The binder covers a surface of PhnG, a subunit of alpha-D-ribose 1-methylphosphonate 5-triphosphate synthase, made of several β-strands and the helices beside them. The binder itself is a 90-residue miniprotein with four helices.

Target sequence: MHDLIQSRPAPHTERQHWIGVLARARRSELQPHEDALRDVEYQLIRAPEIGMTLVRGRMGGNGAPFNVGEMSVTRCVVRLADGRTGYSYLAGRDKVHAELAALADAHLQGTQQRHWLDQVITPLAQAQAERRALKEADTAATKVEFFTLVRGEN

Starting binder: PSPEMLRAIQEMIEVVKEIVEEEKRRKGSDVLDVEDYKRVLARIMKEFGISSLEELMEFLMVLQGQTEDDELFNHLIDMLLVVEEMERAQ

Co-folded model of the target and the binder:
Amino acid sequence: MHDLIQSRPAPHTERQHWIGVLARARRSELQPHEDALRDVEYQLIRAPEIGMTLVRGRMGGNGAPFNVGEMSVTRCVVRLADGRTGYSYLAGRDKVHAELAALADAHLQGTQQRHWLDQVITPLAQAQAERRALKEADTAATKVEFFTLVRGEN
Amino acid sequence: PSPEMLRAIQEMIEVVKEIVEEEKRRKGSDVLDVEDYKRVLARIMKEFGISSLEELMEFLMVLQGQTEDDELFNHLIDMLLVVEEMERAQ
């Protein structure tokens, strides 16, 4: 009976946050943590598995679907010896990334949550925020240039 | 991905976002539970001609990887977790 079996998604949970951070991470950002993440007894309930999905478009929001192409996805499910289950759902074909992300999700559901948030999630989220800020700065610079031309300011 | 593929994915994202928002309006709440997500997932499957849980999982994973809307991303994670549970129940 059981919290894990009956676990329901809750809005704005910390788990949604770290699953998202892990999915958006670069493999190179997770790699330094590999030894620590694997330092536990675990089973691969679903070994890292690459799948393909069709990407379909719709015309005018109500049109019939049409096939644009295919994209690779990779998923992994791990279970720690104490029953915690970690999931990863990634775009792309990186099996190592998928396994490490699933392990991190499992670790984060336990008594060492603060440690893993501080050591893995927060640094990844900060790196992702920096990348987003650089992207927004490029957009803002373009917007300011256009705005300046219209107003004649400099 | 090509610019055409990225545009198609953005269109798919907008459709899924609207399906989620319609369920929120039907429920009268921004908080969706497992049963609410099952209704959303059924709508997604019908809308996109998806016929299996494996195909649904892969579809949602593509959208998750491409969306930059944090609220929708969180809904996609919740949906993926619901689909995983549904697969295990089979």
């Amino acid at each position: 009976m059981h919290d894990l079996i009956q676990s329901r998604p809750a809005p704005h949970t910390e788990r949604q946050h770290w699953i998202g951070v892990l999915a958006r991470a670069r493999r190179s950002e997770l790699q330094p943590h590999e030894d620590a993440l694997r330092d536990v007894e675990y089973q691969l309930i679903r070994a890292p598995e690459i799948g393909m999905t069709l990407v379909r478009g719709r015309m005018g929001g109500n049109g019939a679907p049409f096939n644009v192409g295919e994209m690779s996805v990779t998923r992994c499910v791990v279970r720690l010896a104490d029953g915690r289950t970690g999931y990863s759902y990634l775009a792309g074909r990186d099996k190592v990334h998928a396994e490490l992300a699933a392990l991190a999700d499992a670790h984060l559901q336990g008594t060492q949550q603060r440690h893993w948030l501080d050591q893995v999630i927060t640094p990844l989220a900060q790196a992702q925020a920096e990348r987003r800020a650089l992207k927004e700065a490029d957009t803002a610079a373009t917007k300011v240039e256009f705005f300046t031309l219209v107003r004649g300011e400099n | 991905p090509s610019p055409e593929m990225l545009r198609a994915i953005q269109e798919m994202i907008e459709v899924v976002k609207e399906i989620v928002e319609e369920e929120k309006r039907r429920k009268g709440s921004d908080v969706l539970d497992v049963e609410d997500y099952k209704r959303v997932l059924a709508r997604i499957m019908k809308e996109f001609g998806i016929s299996s849980l494996e195909e649904l999982m892969e579809f949602l994973m593509v959208l998750q990887g491409q969306t930059e809307d944090d609220e929708l991303f969180n809904h996609l994670i919740d949906m993926l977790l619901v689909v995983e549970e549904m697969e295990r129940a089979q």

All structures here are models, and computation, not experiment, decides whether a swap helps binding, hurts it or leaves it alone. Each trial is made on the current lead, initially the starting binder, and compared with it.

What does E84W do in the binder's helix 4?

Result: The swap is predicted to impair binding severely. E84 forms a salt bridge with target R75 and packs against target Y87, while the tryptophan variant has no reliable placement. Losing the negative charge, adding a bulky ring, or both could be responsible.

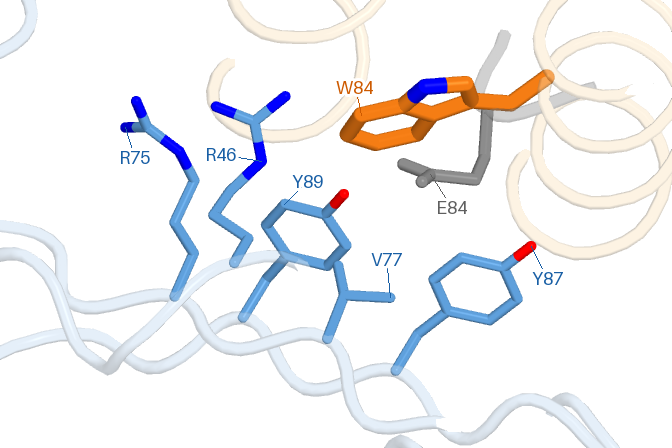
E84W near target R75, Y87 and Y89, with the old side chain gray, the new one orange and target residues blue. Dashes in these pictures mark polar contacts in a single prediction; a bond that most other predictions lack is treated as absent in the text.

How does E68W fare in the loop before the binder's helix 4?

Result: It is computed to be highly unfavorable. E68 pairs with target K135, and with tryptophan there the model cannot settle on a complex. A neutral ring cannot replace that charge pairing, which may explain the loss.

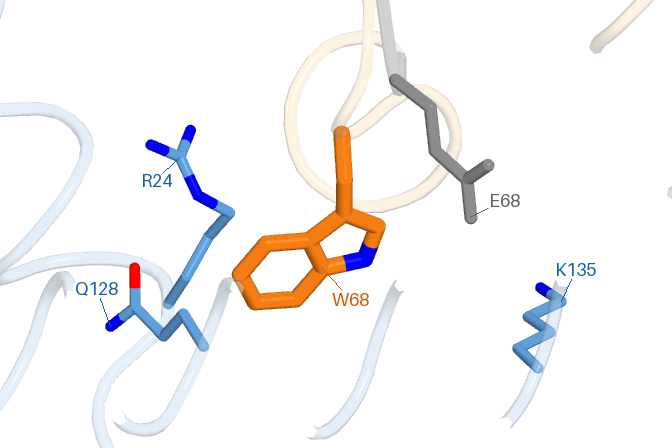
E68W with target R24, Q128 and K135.

What follows from Y37F in the binder's helix 2?

Result: Predicted binding diminishes sharply. Y37 has no steady contact with the target, yet removing its hydroxyl leaves the binder's position uncertain. The contacts do not explain this.

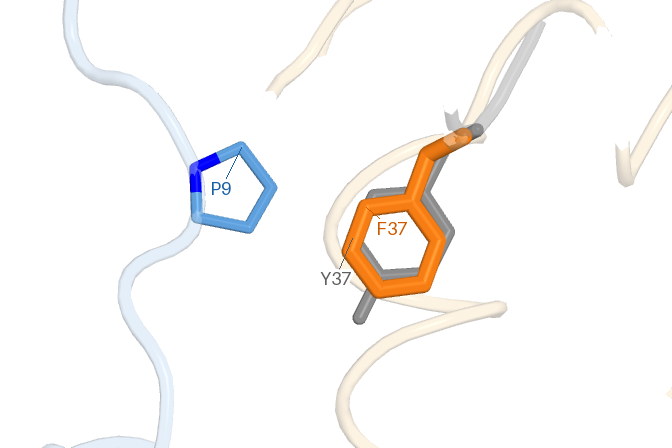
Y37F near target P9, with the variant laid onto the earlier design's pose.

What is the effect of M12E in the binder's helix 1?

Result: Predicted binding is about unchanged, so the starting binder remains the current lead. Methionine packs against target V55, whereas glutamate hydrogen-bonds to the backbone of target R56. The polar contact seems to make up for the greasy one.

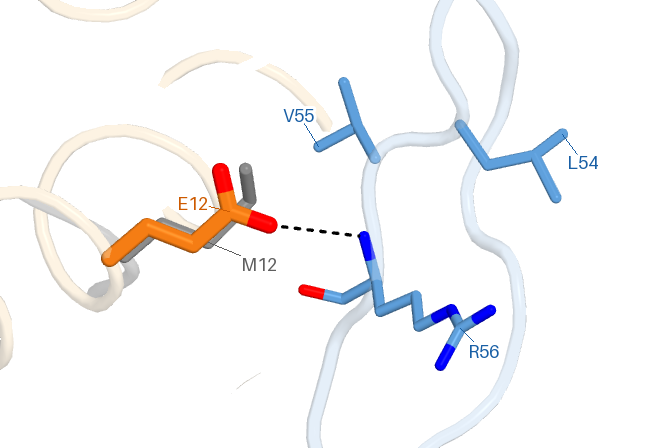
M12E with target L54, V55 and R56.

What happens with F73A in the binder's helix 4?

Result: The swap is predicted to improve binding, and the variant becomes the current lead. Phenylalanine lies against target G20 and R24, while alanine only grazes R24. Elsewhere, binder M5 gains contact with target V68. A small shift in seating might be the benefit, though the local contacts offer no clear reason.

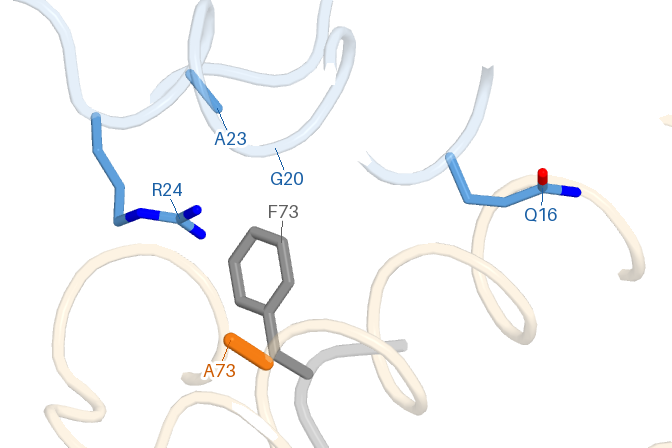
F73A with target Q16, G20, A23 and R24.

How does the new lead respond to E84R in helix 4?

Result: This is computed to be strongly unfavorable. In the current lead, E84 pairs with target R75, packs on target Y87 and hydrogen-bonds to target Y89. Arginine yields no dependable complex, plausibly because it trades attraction to R75 for repulsion.

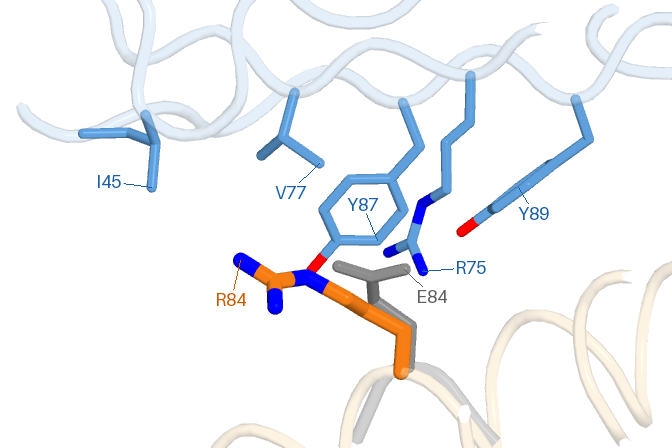
E84R with target R75, Y87 and Y89.

What does M61W do in the binder's helix 3?

Result: It is predicted to diminish binding greatly. M61 nestles among target V73, T74, R75 and Y89, and the tryptophan variant cannot be placed with confidence. A broad, rigid ring probably fits poorly where a flexible chain lies.

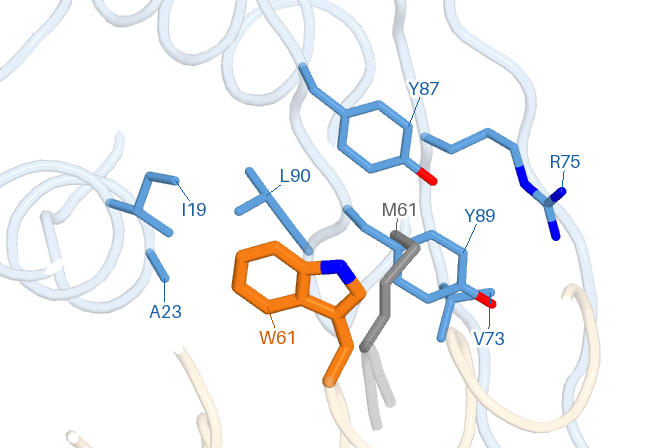
M61W with target V73, R75, Y89 and L90.

How do M57S and M61P in helix 3 fare with E87Q in helix 4?

Result: Together they are predicted to impair binding badly, and no convincing complex emerges. In the current lead, both methionines pack against target R75 and Y89, and binder E87 forms a salt bridge with that arginine. The swaps remove hydrophobic bulk and a charge, and proline can distort a helix, but their effects cannot be separated.

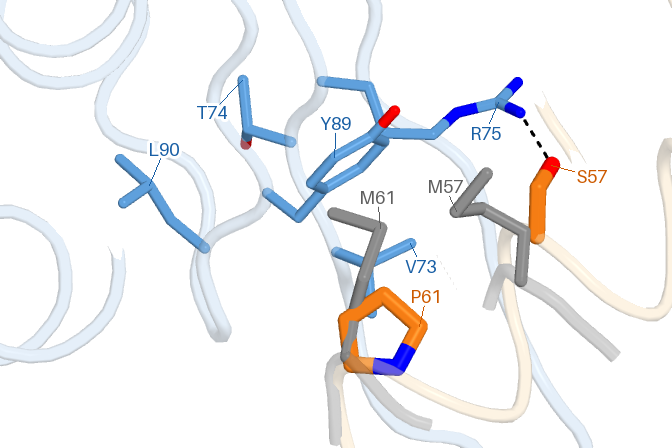
M61P and M57S with target V73, R75 and Y89.

What comes of combining A8I in helix 1 with A73V and E84R in helix 4?

Result: The combination is computed to be very unfavorable, with the binding arrangement unresolved. Binder A8 only brushes target V55, R56, G57 and V68, and binder A73 skims target R24. E84R causes a large predicted loss alone, so little can be learned about the other swaps.

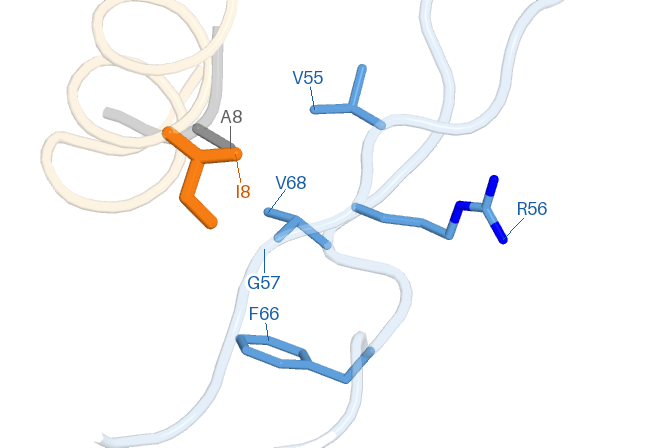
A8I near target V55, R56, G57 and V68, with the variant laid onto the earlier design's pose.

What about A8G, E58K and E84K, in helices 1, 3 and 4?

Result: Predicted binding is heavily impaired, and the model finds no trustworthy fit. Binder E58 rests on target G51 and V73, while glycine at binder position 8 could loosen its helix. Lysine at 84 repeats the charge reversal beside target R75, making it a likely but unproven cause.

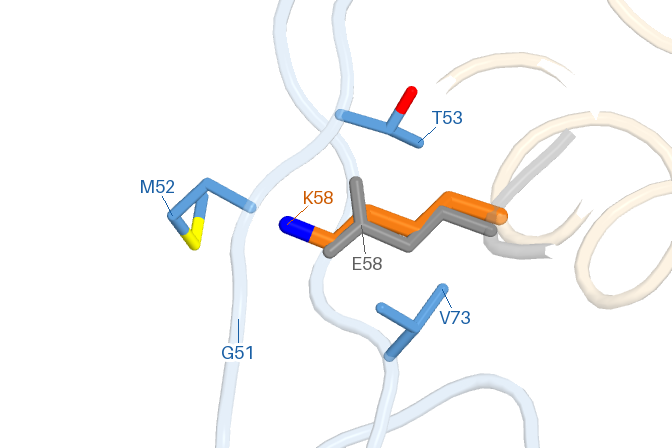
E58K with target G51, M52, T53 and V73.

What is the effect of L80A in the binder's helix 4?

Result: The swap is predicted to diminish binding steeply. L80 packs against target Y89, and the alanine variant has no well-defined docking. A methyl group is probably too short to cover the tyrosine ring or support the surrounding packing.

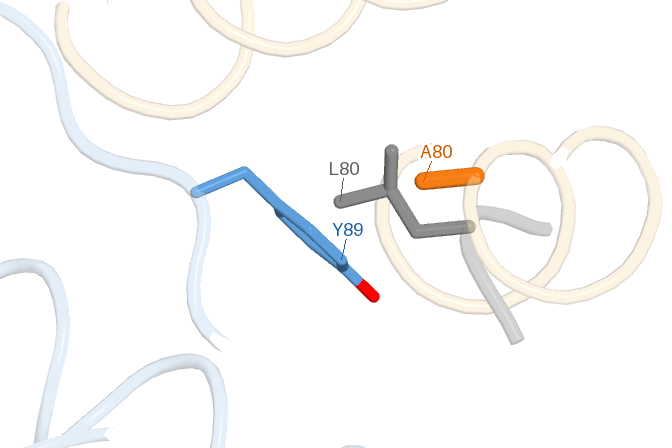
L80A with target Y89.

How do F59W and M61F in helix 3 fare with R88N in helix 4?

Result: The set is computed to be markedly unfavorable, leaving the complex in doubt. In the current lead, F59 hardly reaches target T53, M61 sits against target V73, T74, R75 and Y89, and R88 hydrogen-bonds to target Y87. A ring at 61 recalls M61W, but any of these swaps could contribute.

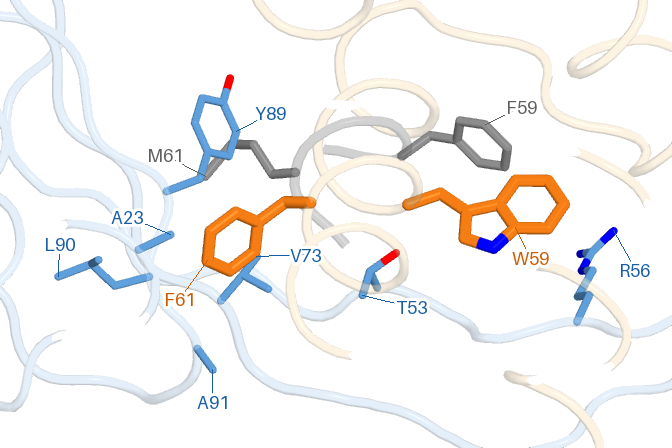
M61F and F59W with target T53, V73, Y89 and L90.

What happens with E84I in the binder's helix 4?

Result: It is predicted to impair binding severely, and no credible placement is found. Isoleucine can make neither the salt bridge to target R75 nor the hydrogen bond to target Y89. Since aromatic, positive and aliphatic replacements all fare badly, the carboxylate itself appears to matter.

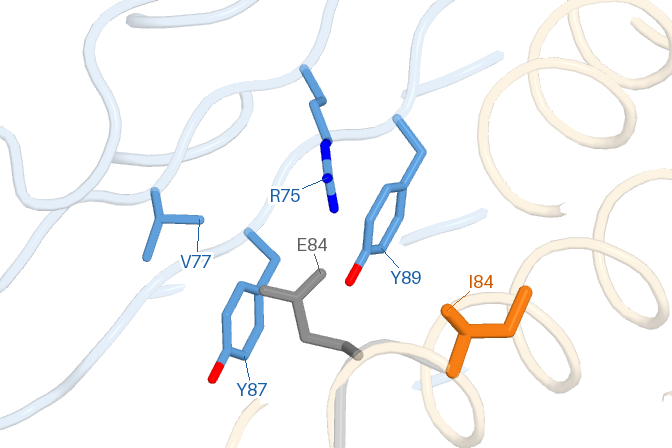
E84I near target R75, Y87 and Y89, with the variant laid onto the earlier design's pose.

What does E58R do in the binder's helix 3?

Result: The swap is predicted to boost binding, and it joins F73A in the current lead. Arginine keeps the packing on target G51 and V73 and adds a hydrogen bond to the backbone of target M52, although binder L81 loses contact with target Q16. Its long reach and hydrogen-bond donors may suit this strand, and the earlier E58K came with other swaps, so it is no evidence against a positive charge here.

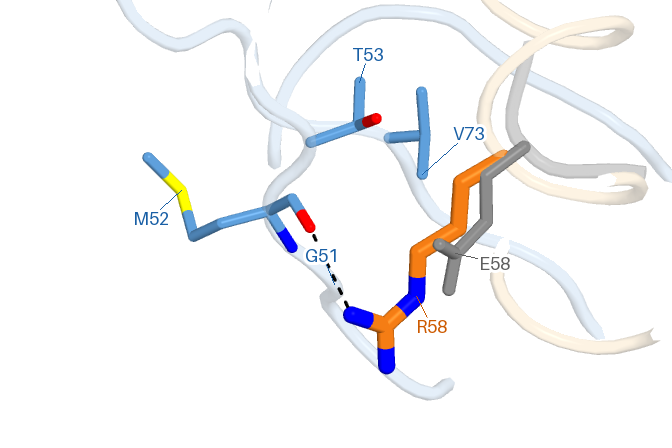
E58R with target G51, M52, T53 and V73.

How does M57F fare in the binder's helix 3?

Result: It is computed to be roughly neutral and is not kept. Phenylalanine packs on target R75 and Y89, as methionine does. Binder E84 gains packing on target Y89 and binder E87 a salt bridge with target R46, without a clear net benefit. This position seems to accept either large hydrophobic side chain.

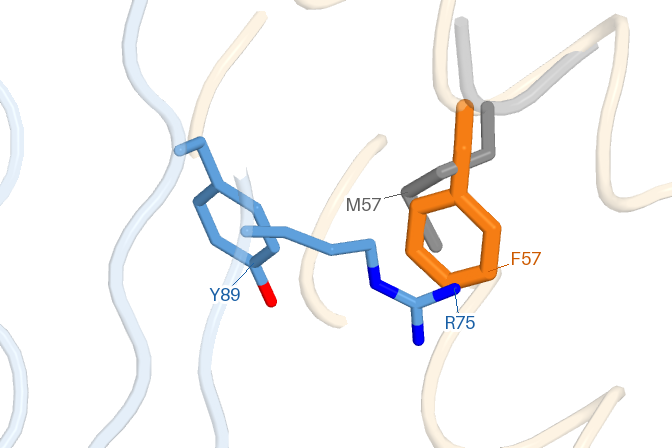
M57F with target R75 and Y89.

What follows from M61A in the same helix?

Result: Predicted binding diminishes, though less drastically than with M61W. Alanine still touches target V73 but loses T74, R75 and Y89. Binder M12 and R58 gain packing on target V55 and M52 respectively, while binder I77 loses target G20. The small side chain probably leaves the site underfilled.

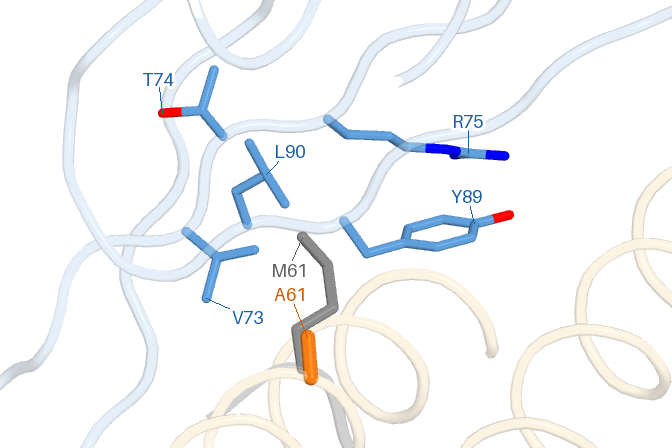
M61A with target V73, T74, R75 and Y89.

And what does M61E do at that position?

Result: It is computed to be strongly unfavorable. The methionine's packing gives way to an uncertain complex, even though target R75 is nearby as a possible partner. Burying a carboxylate beside target V73 and Y89 may cost more than a charge pairing could repay.

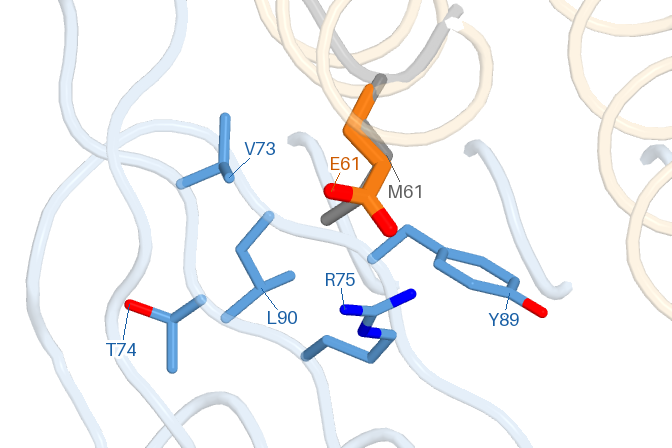
M61E with target V73, T74, R75 and Y89.

What comes of E68D in the loop together with A73F and L80I in helix 4?

Result: The combination is predicted to improve binding greatly and becomes the current lead. D68 keeps the salt bridge to target K135, I80 keeps the packing on target Y89, and the restored F73 again covers target G20 and R24. Binder D70 gains a salt bridge with target R24, and binder N74 a backbone hydrogen bond to target Q16. Binder R58 exchanges its bond to target M52 for a backbone hydrogen bond to target T53, while binder M61 and L81 lose target T74 and Y87 respectively.

No single swap can be credited. Since F73A helps an earlier design, the value of that ring may depend on the residues around it.

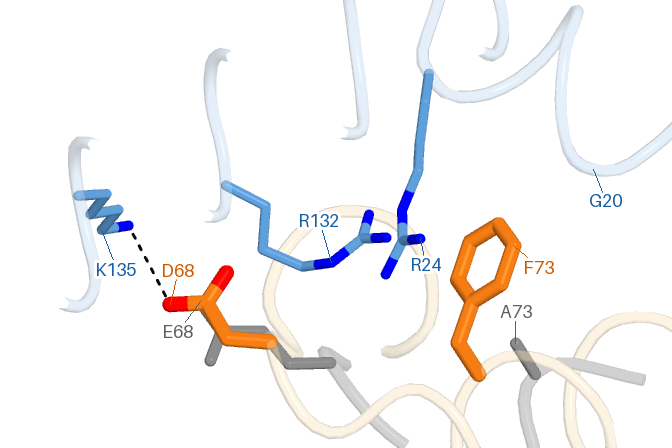
E68D and A73F with target G20, R24, R132 and K135.

This design is the best overall, with a confidently modelled interface and far better predicted binding than the start. It carries E58R, E68D and L80I, and position 73 is back to phenylalanine.

Final binder: PSPEMLRAIQEMIEVVKEIVEEEKRRKGSDVLDVEDYKRVLARIMKEFGISSLEELMRFLMVLQGQTDDDELFNHLIDMILVVEEMERAQ

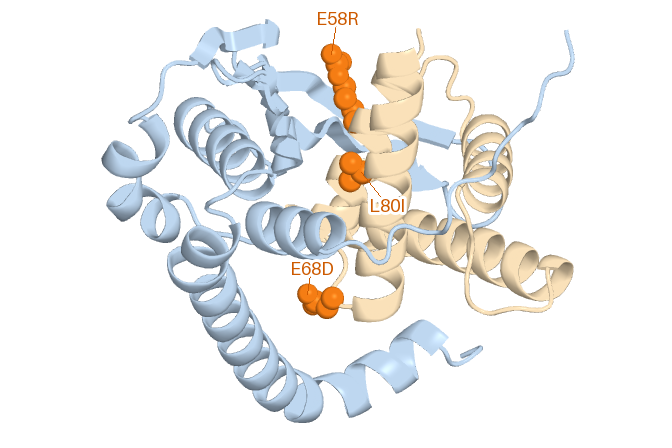
The final complex, with the target pale blue, the binder pale orange and side chains that differ from the start as orange spheres.

Against this target, the predictions favor hydrophobic packing around its Y89 and V73. That means a flexible methionine at binder position 61, methionine or phenylalanine at 57, and leucine or isoleucine at 80. Arginine at binder position 58 suits the strand around target M52 and T53. In the final model, binder M5, I9 and V62 also cover target M71, and binder I77 and L81 cover target Q16 and I19, though these positions are untested.

The predictions also favor acidic side chains facing the target's positive ones. Binder position 84 wants glutamate, which in the final model hydrogen-bonds to target Y89 and pairs with target R15, leaving R75 to binder E87. Aspartate or glutamate at binder position 68 meets target K135, and binder D70 meets target R24 and R132. They argue against losing the acid at 84, placing tryptophan at 68, putting tryptophan, glutamate or alanine at 61, shrinking 80 to alanine, or removing the hydroxyl of binder Y37.